Scientist: A serine on one of the target's strands is touched by both a strand and a helix of our 82-residue minibinder. The target is a response regulator transcription factor from Aneurinibacillus migulanus, possibly just one domain.

Target sequence: MSMYFNFSQYTVKYRSKILSLYPKEFILLHFLYLHQGQSFSREQLLDHVWKMESPSARTVDDYIYRLRKKFEK

Starting binder: MKRRYDMYIGLPLEVVLDGGFPIPQIVIEEDEEKKTITARFEFNGKVYTLTFPEDVSQKEINKEVLKAYAEAVKEALEEENQ

Backbone model:
């Protein structure tokens, strides 16, 4: 079993669910999925996912909160 | 003196399939007086705390946190089946 990422639609298939994500939510989830078992600070996540955009570190928390809500039933 | 910082960790797929959230937060707290480092996470309304010596590596912290998180997820799954 695996998590399937659709880069054209920003959707993730997970068991019997299909989740539609905003682009940054999708990129964030995919990054952490590729780096399973590794931990990252907010600043590191900003550097890898938001790169040149340089939003506040609270942006990371907001996006992870949104992802958590989408993974809840 | 205590220093606190938050990190996010990517769960292995098998833990996510058992009901874990793919990107849990862990709180690292360094305590200079006690010469310890703690890693704390929350799952299903419960708080789990691991204590390490101050010279522990982040790699070892991550490994032990993932083990504890996987155990917590399995325990919750077993409660559902009772």
């Amino acid at each position: 079993m695996s998590m399937y990422f659709n880069f054209s639609q920003y959707t993730v298939k997970y068991r019997s669910k299909i989740l539609s994500l905003y682009p940054k939510e999708f990129i964030l989830l995919h990054f952490l999925y590729l780096h399973q078992g590794q931990s990252f600070s907010r600043e590191q996540l900003l550097d890898h996912v938001w790169k040149m955009e340089s939003p506040s570190a609270r942006t990371v928390d907001d996006y992870i909160y949104r992802l958590r809500k989408k993974f809840e039933k | 003196m205590k220093r606190r910082y938050d990190m996010y960790i990517g769960l292995p797929l098998e833990v996510v399939l058992d009901g874990g959230f793919p990107i849990p937060q862990i709180v690292i707290e360094e305590d200079e007086e006690k010469k310890t480092i703690t890693a704390r996470f929350e799952f299903n309304g419960k708080v789990y705390t691991l204590t390490f010596p101050e010279d522990v590596s982040q790699k070892e912290i991550n490994k032990e946190v993932l083990k504890a998180y996987a155990e917590a997820v399995k325990e919750a799954l077993e409660e559902e089946n009772q």

Colleague: That serine is S39. Binder residues 6 to 10 pair with its strand, and the following loop covers hydrophobic target side chains. All structures and outcomes here are model predictions, not experimental results.

Scientist: With the starting binder as the baseline, is predicted binding up, down or flat after Q58T and N62L?

Colleague: Far down. Both original residues hydrogen-bond to target S39 from the binder's helix. Threonine is shorter and leucine cannot hydrogen-bond through its side chain, which may explain why no reliable pose emerges.

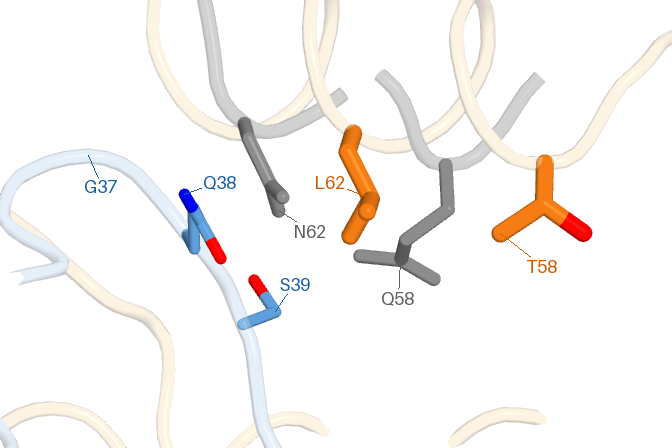
N62L and Q58T near target G37, Q38 and S39, with old side chains gray, new ones orange and target residues blue. In every panel, a dashed line is a polar contact in that particular model; the text goes by what most predictions agree on, which may be fewer bonds.

Scientist: Classify the modelled effect of L11I, L13I and F21V on binding.

Colleague: Decreased, with an uncertain pose. In the baseline's loop, L11 only grazes the target, L13 rests on target S2 and M3, and F21 covers target I64, L67, R68 and F71. Valine probably cannot fill the ring's place, though no edit is isolated.

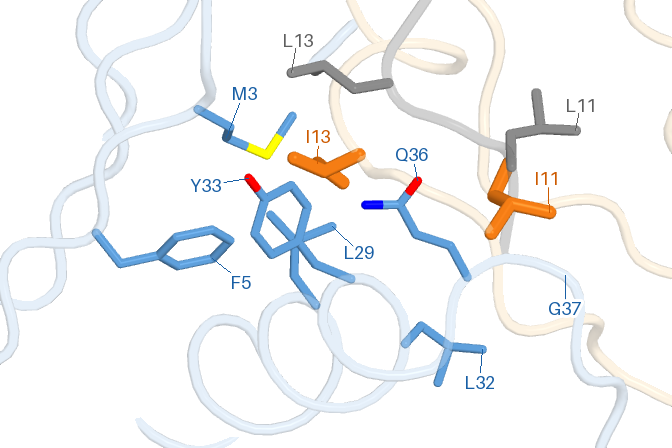
L13I and L11I overlaid on the earlier pose, near target M3, Y33 and Q36.

Scientist: Predict the consequence of M7R, I9L and L17P for target engagement.

Colleague: Probably much weaker engagement. Binder M7 and I9 lie along the target strand, while L17 touches target M1, Y14 and R15. The mutant has no dependable pose to show which edit matters.

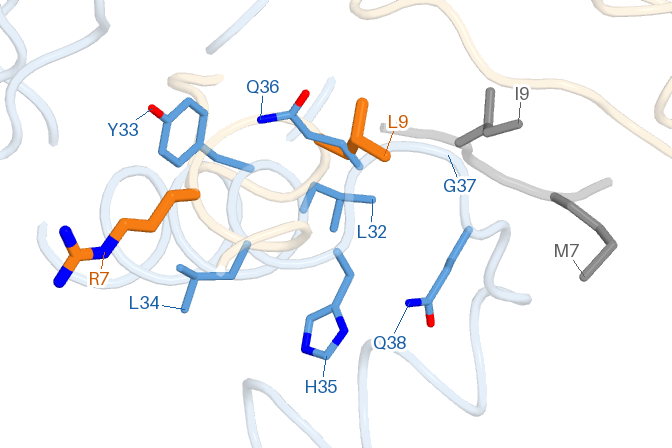
I9L and M7R overlaid on the earlier pose, near target Q36, G37 and Q38.

Scientist: Could you check whether D6E, M7R and L17P give the target a stronger partner?

Colleague: Yes, a much stronger one is predicted, and it becomes the baseline. E6 keeps the salt bridge to target R42, despite nearing the like charge of target D61. R7 retains methionine's packing and adds hydrogen bonds to target S39 and Q44. P17 trades leucine's packing for a backbone hydrogen bond to target R15. The previous mutant shares two of these edits, so the gap points to I9L hurting, D6E helping, or both.

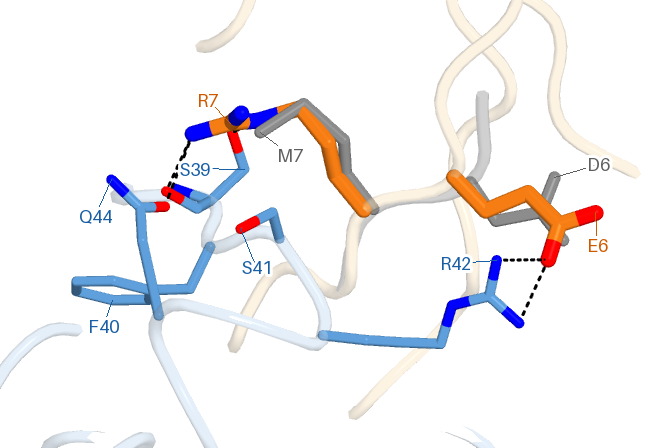
M7R and D6E beside target S39, F40, R42 and Q44.

Scientist: Tell me whether the mutant with R7M, Y8F and I37V gains or loses affinity.

Colleague: It loses predicted affinity. M7 gives up arginine's hydrogen bonds. F8 still nestles against target L45, V60 and I64, but lacks the hydroxyl that bonds to target D61. Binder position 37 makes no lasting contact either way, so the polar losses are the likelier cause.

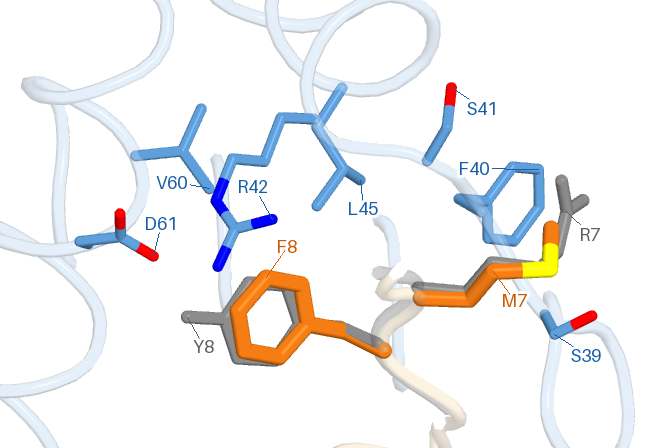
Y8F and R7M beside target S39, L45, V60 and D61.

Scientist: Up, down or flat after I9M and V15L?

Colleague: Predicted binding is up, and both edits join the baseline. M9 lies over target G37, Q38 and S39 just as isoleucine does, and loop position 15 stays clear of the target. The contacts don't explain the gain.

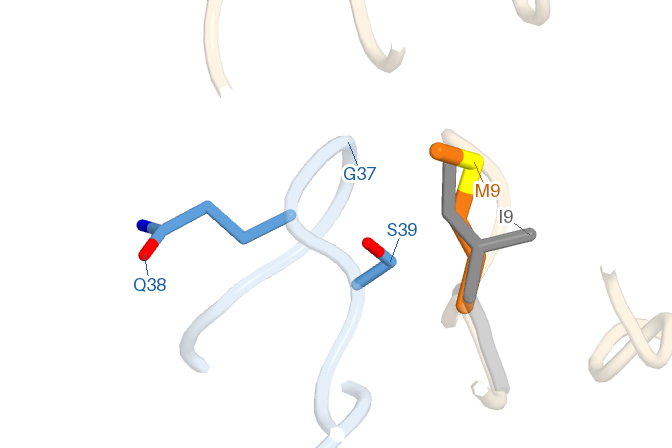
I9M against target G37, Q38 and S39.

Scientist: How would you classify M9Q, D18Q and P22M?

Colleague: Modelled binding is sharply decreased. Q9 adds a hydrogen bond to the backbone of target G37, but neutral Q18 loses the salt bridge to target R15, and M22 leaves proline's seat on target M3 and F71. The loop's losses may outweigh the new bond.

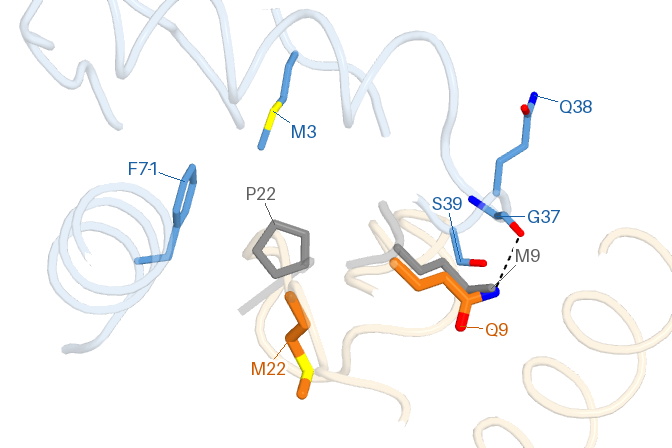
M9Q and P22M with target M3, G37, Q38 and F71.

Scientist: What do you predict for engagement with Y8L and M9H?

Colleague: Probably far weaker engagement, with no trustworthy pose. Leucine lacks the reach and hydroxyl that let binder Y8 span the hydrophobic patch and bond to target D61. Histidine also replaces a flexible strand side chain with a polar ring, so either could be responsible.

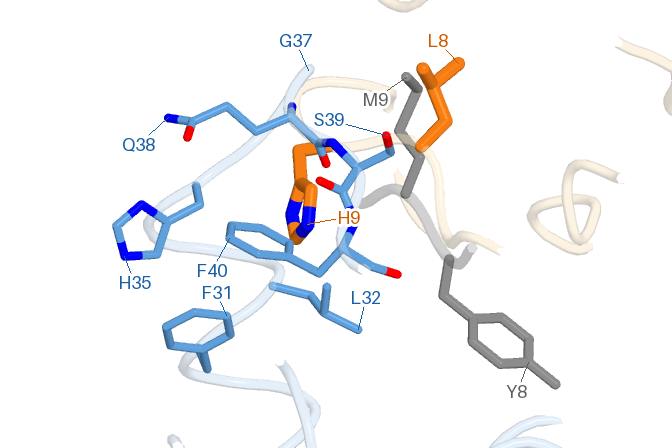
Y8L and M9H overlaid on the earlier pose, near target Q38, S39 and F40.

Scientist: Do R7Y and I23V make a stronger partner than the baseline?

Colleague: No, a weaker one in the prediction. Y7 still lies along target S39, F40 and S41 but makes none of arginine's hydrogen bonds. In the loop, the smaller V23 keeps target L32 and loses target I64. Both changes plausibly cost something.

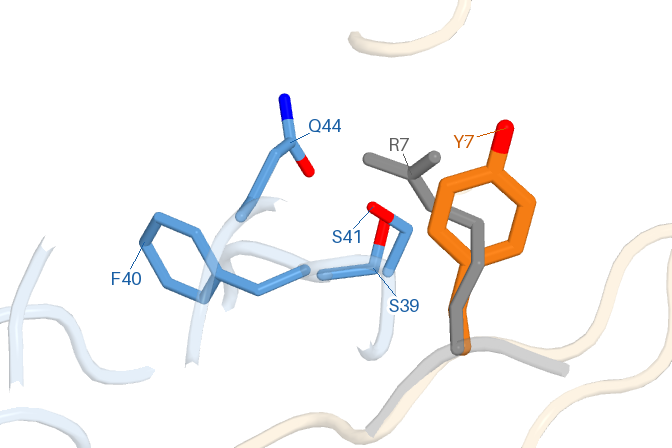
R7Y beside target S39, F40, S41 and Q44.

Scientist: Does affinity rise or fall with R7F, L13K and V16K?

Colleague: Computed affinity falls steeply. F7 cannot supply arginine's hydrogen bonds. K13 abandons leucine's cradle of target M1, S2, M3, Y14 and Y33, touching only Q36, and K16 loses the backbone bond to target R15. A charge probably suits that largely nonpolar cradle poorly.

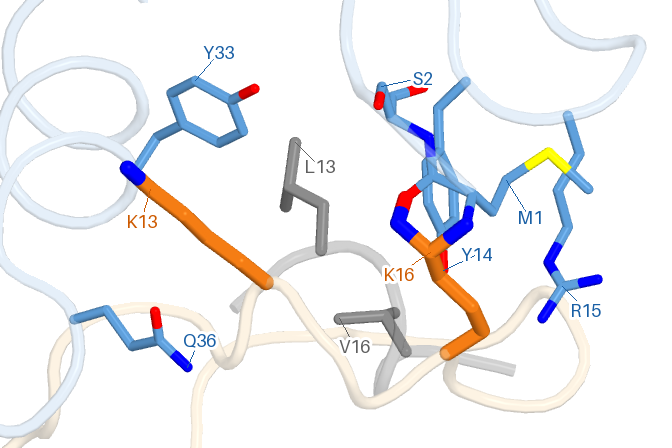
L13K and V16K near target M1, Y14, R15 and Y33, with the old binder overlaid on the new pose.

Scientist: Which way does binding go after E6D, R7M and M9I?

Colleague: Down, by prediction. These restore the starting strand. D6 still pairs with target R42 and I9 covers the same residues as methionine, while M7 forfeits the bonds to target S39 and Q44. That again suggests arginine matters, without isolating it.

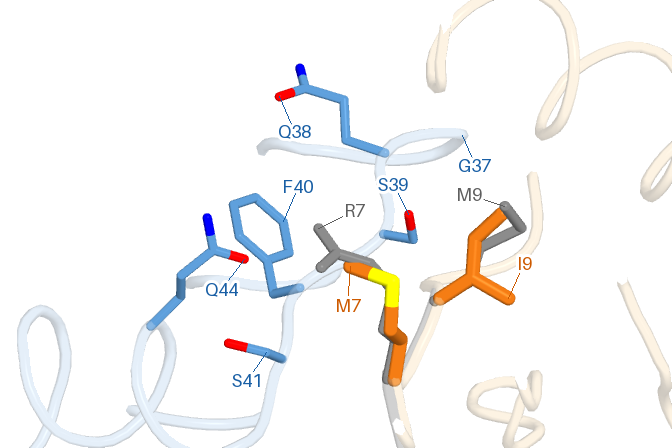
R7M and M9I along target G37 to S41, with Q44.

Scientist: Classify Q25H with N62L.

Colleague: Predicted binding is greatly decreased. Binder position 25 only brushes the target either way. L62 touches target S39 without asparagine's hydrogen bond, and binder Q58 loses its bond there too. That serine's hydroxyl seems to need polar partners.

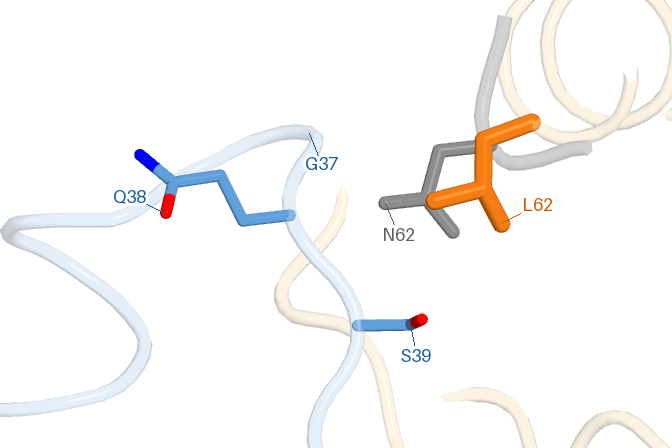
N62L beside target G37, Q38 and S39.

Scientist: Predict the consequence of M9I, L13K and Q25P.

Colleague: Probably much weaker engagement, and the pose is unresolved. I9 is tolerated in earlier designs, so suspicion falls on lysine in leucine's cradle, or on proline, which lacks a backbone NH, in the binder's second strand.

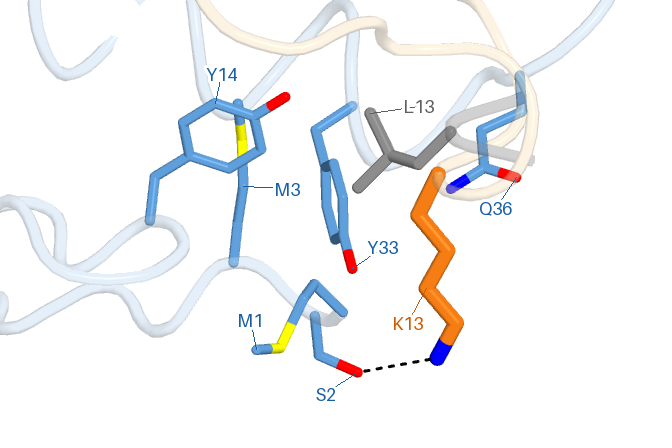
L13K near target M1, M3, Y14 and Y33.

Scientist: Would V16I, F21I and N62Y give the target a stronger partner?

Colleague: No, a far weaker one is expected, without a credible pose. The edits alter the residue whose backbone bonds to target R15, remove the ring lying on the target's helix, and put bulk beside target S39. Their effects cannot be separated.

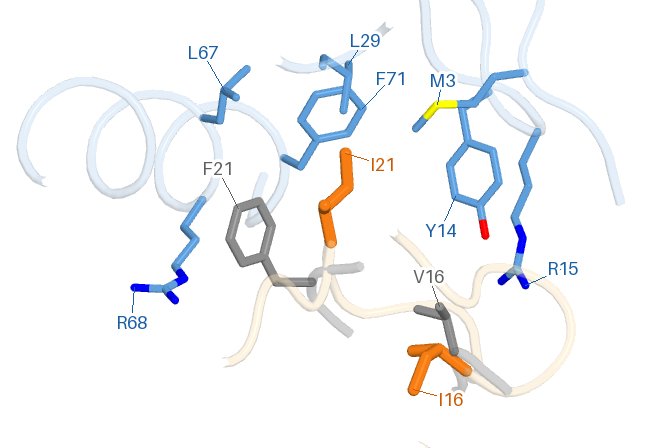
F21I and V16I near target R15, L67, R68 and F71.

Scientist: Is affinity gained or lost with M9P, L11I and Q58V?

Colleague: Much predicted affinity is lost. P9 only skims the target strand, neighbouring binder G10 loses its backbone bond to target G37, and V58 lets go of target S39. I11 gains contacts with target M3, L32 and Y33, apparently too little to offset the disturbed strand pairing.

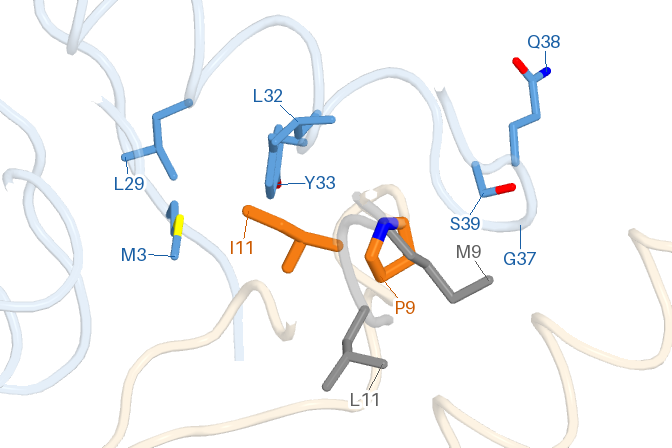
M9P and L11I near target L32, Y33, G37 and S39.

Scientist: Up, down or flat for Y8M and L66D?

Colleague: Far down in the model, with no settled pose. Methionine lacks tyrosine's ring and hydroxyl, and aspartate puts a charge where the binder's helix rests on target G37. Either could undermine the interface.

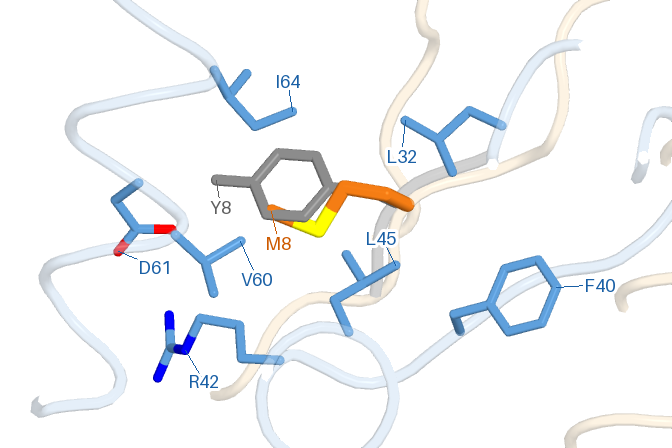
Y8M among target L45, V60, D61 and I64.

Scientist: Classify the effect of Y8T and D18Y.

Colleague: Computed binding is strongly decreased. T8 keeps the backbone bond to target F40 and some packing, but no longer reaches target R42, V60 or D61. Y18 loses the salt bridge to target R15. Strand pairing alone seems insufficient.

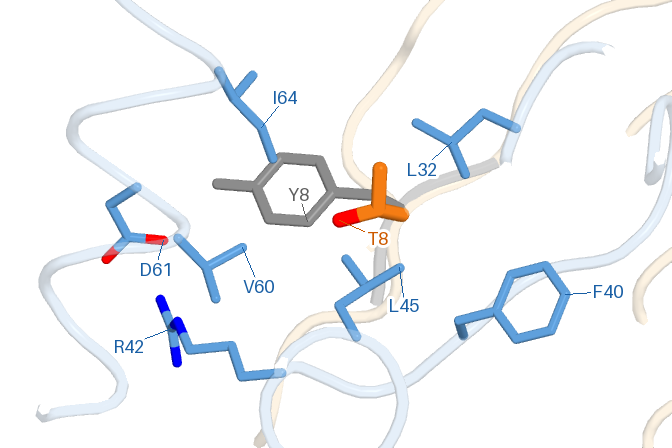
Y8T among target F40, L45, V60, D61 and I64.

Scientist: What happens to engagement with R7N and M9H?

Colleague: It is probably much weaker, and the binder cannot be placed reliably. Asparagine is polar but likely too short to copy arginine's reach to target Q44. Histidine's part, over target G37 to S39, remains unclear.

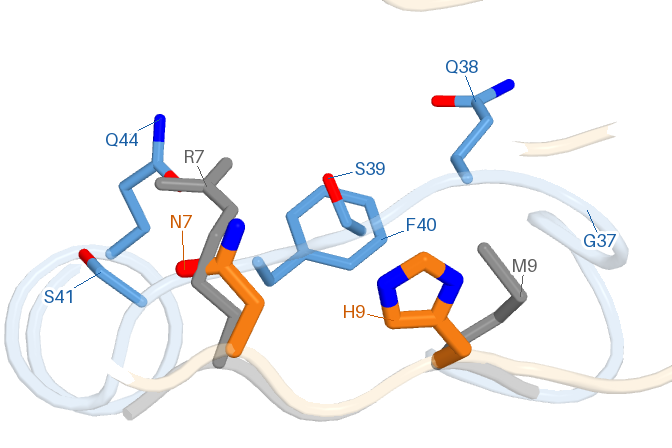
R7N and M9H near target G37, S39, F40 and Q44.

Scientist: Could you check whether M9L and P22I make a stronger partner?

Colleague: No, a much weaker one is predicted. L9 keeps target S39 but loses G37 and Q38, and I22 comes away from target M3 and F71. Leucine's shape may fit this strand poorly, and proline may hold the loop in place.

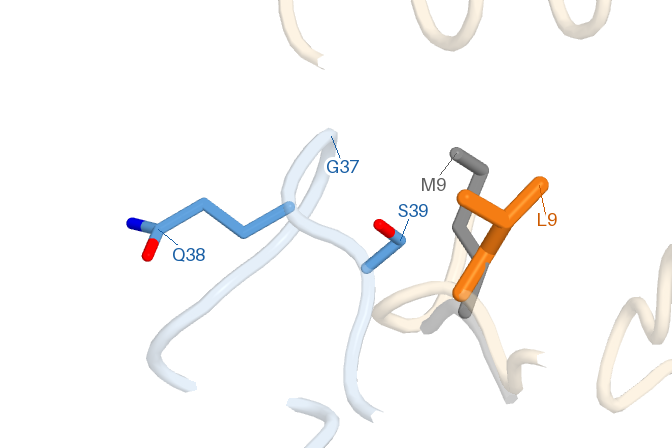
M9L against target G37, Q38 and S39.

Scientist: Which design is best overall?

Colleague: The baseline carrying D6E, M7R, I9M, V15L and L17P. Its predicted binding is far better than the starting binder's, and its interface is modelled with confidence.

Final binder: MKRRYERYMGLPLELVPDGGFPIPQIVIEEDEEKKTITARFEFNGKVYTLTFPEDVSQKEINKEVLKAYAEAVKEALEEENQ

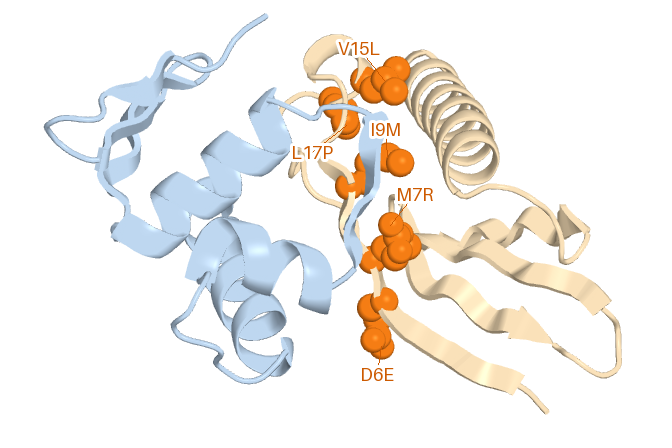
The final complex, with the target pale blue, the binder pale orange and the changed side chains as orange spheres.

Scientist: What does this target want from a binder?

Colleague: The predictions favor a strand whose backbone pairs with target G37 and F40. It carries an acid at binder position 6 for target R42, arginine at 7 for target S39 and Q44, tyrosine at 8 for the hydrophobic patch and target D61, and methionine or perhaps isoleucine at 9. From the binder's helix, they favor the amides Q58 and N62 facing target S39, with nonpolar L66 over target G37.

In the binder's loop, they favor L13, F21, P22 and I23 on hydrophobic target surfaces, with the backbones of V16 and P17 and the acid D18 holding target R15. They disfavor proline in the pairing strand, smaller side chains at 8 or 21, lysine at 13, and loss of the hydrogen bonds around target S39. Since every mutant combines edits, these preferences are inferences.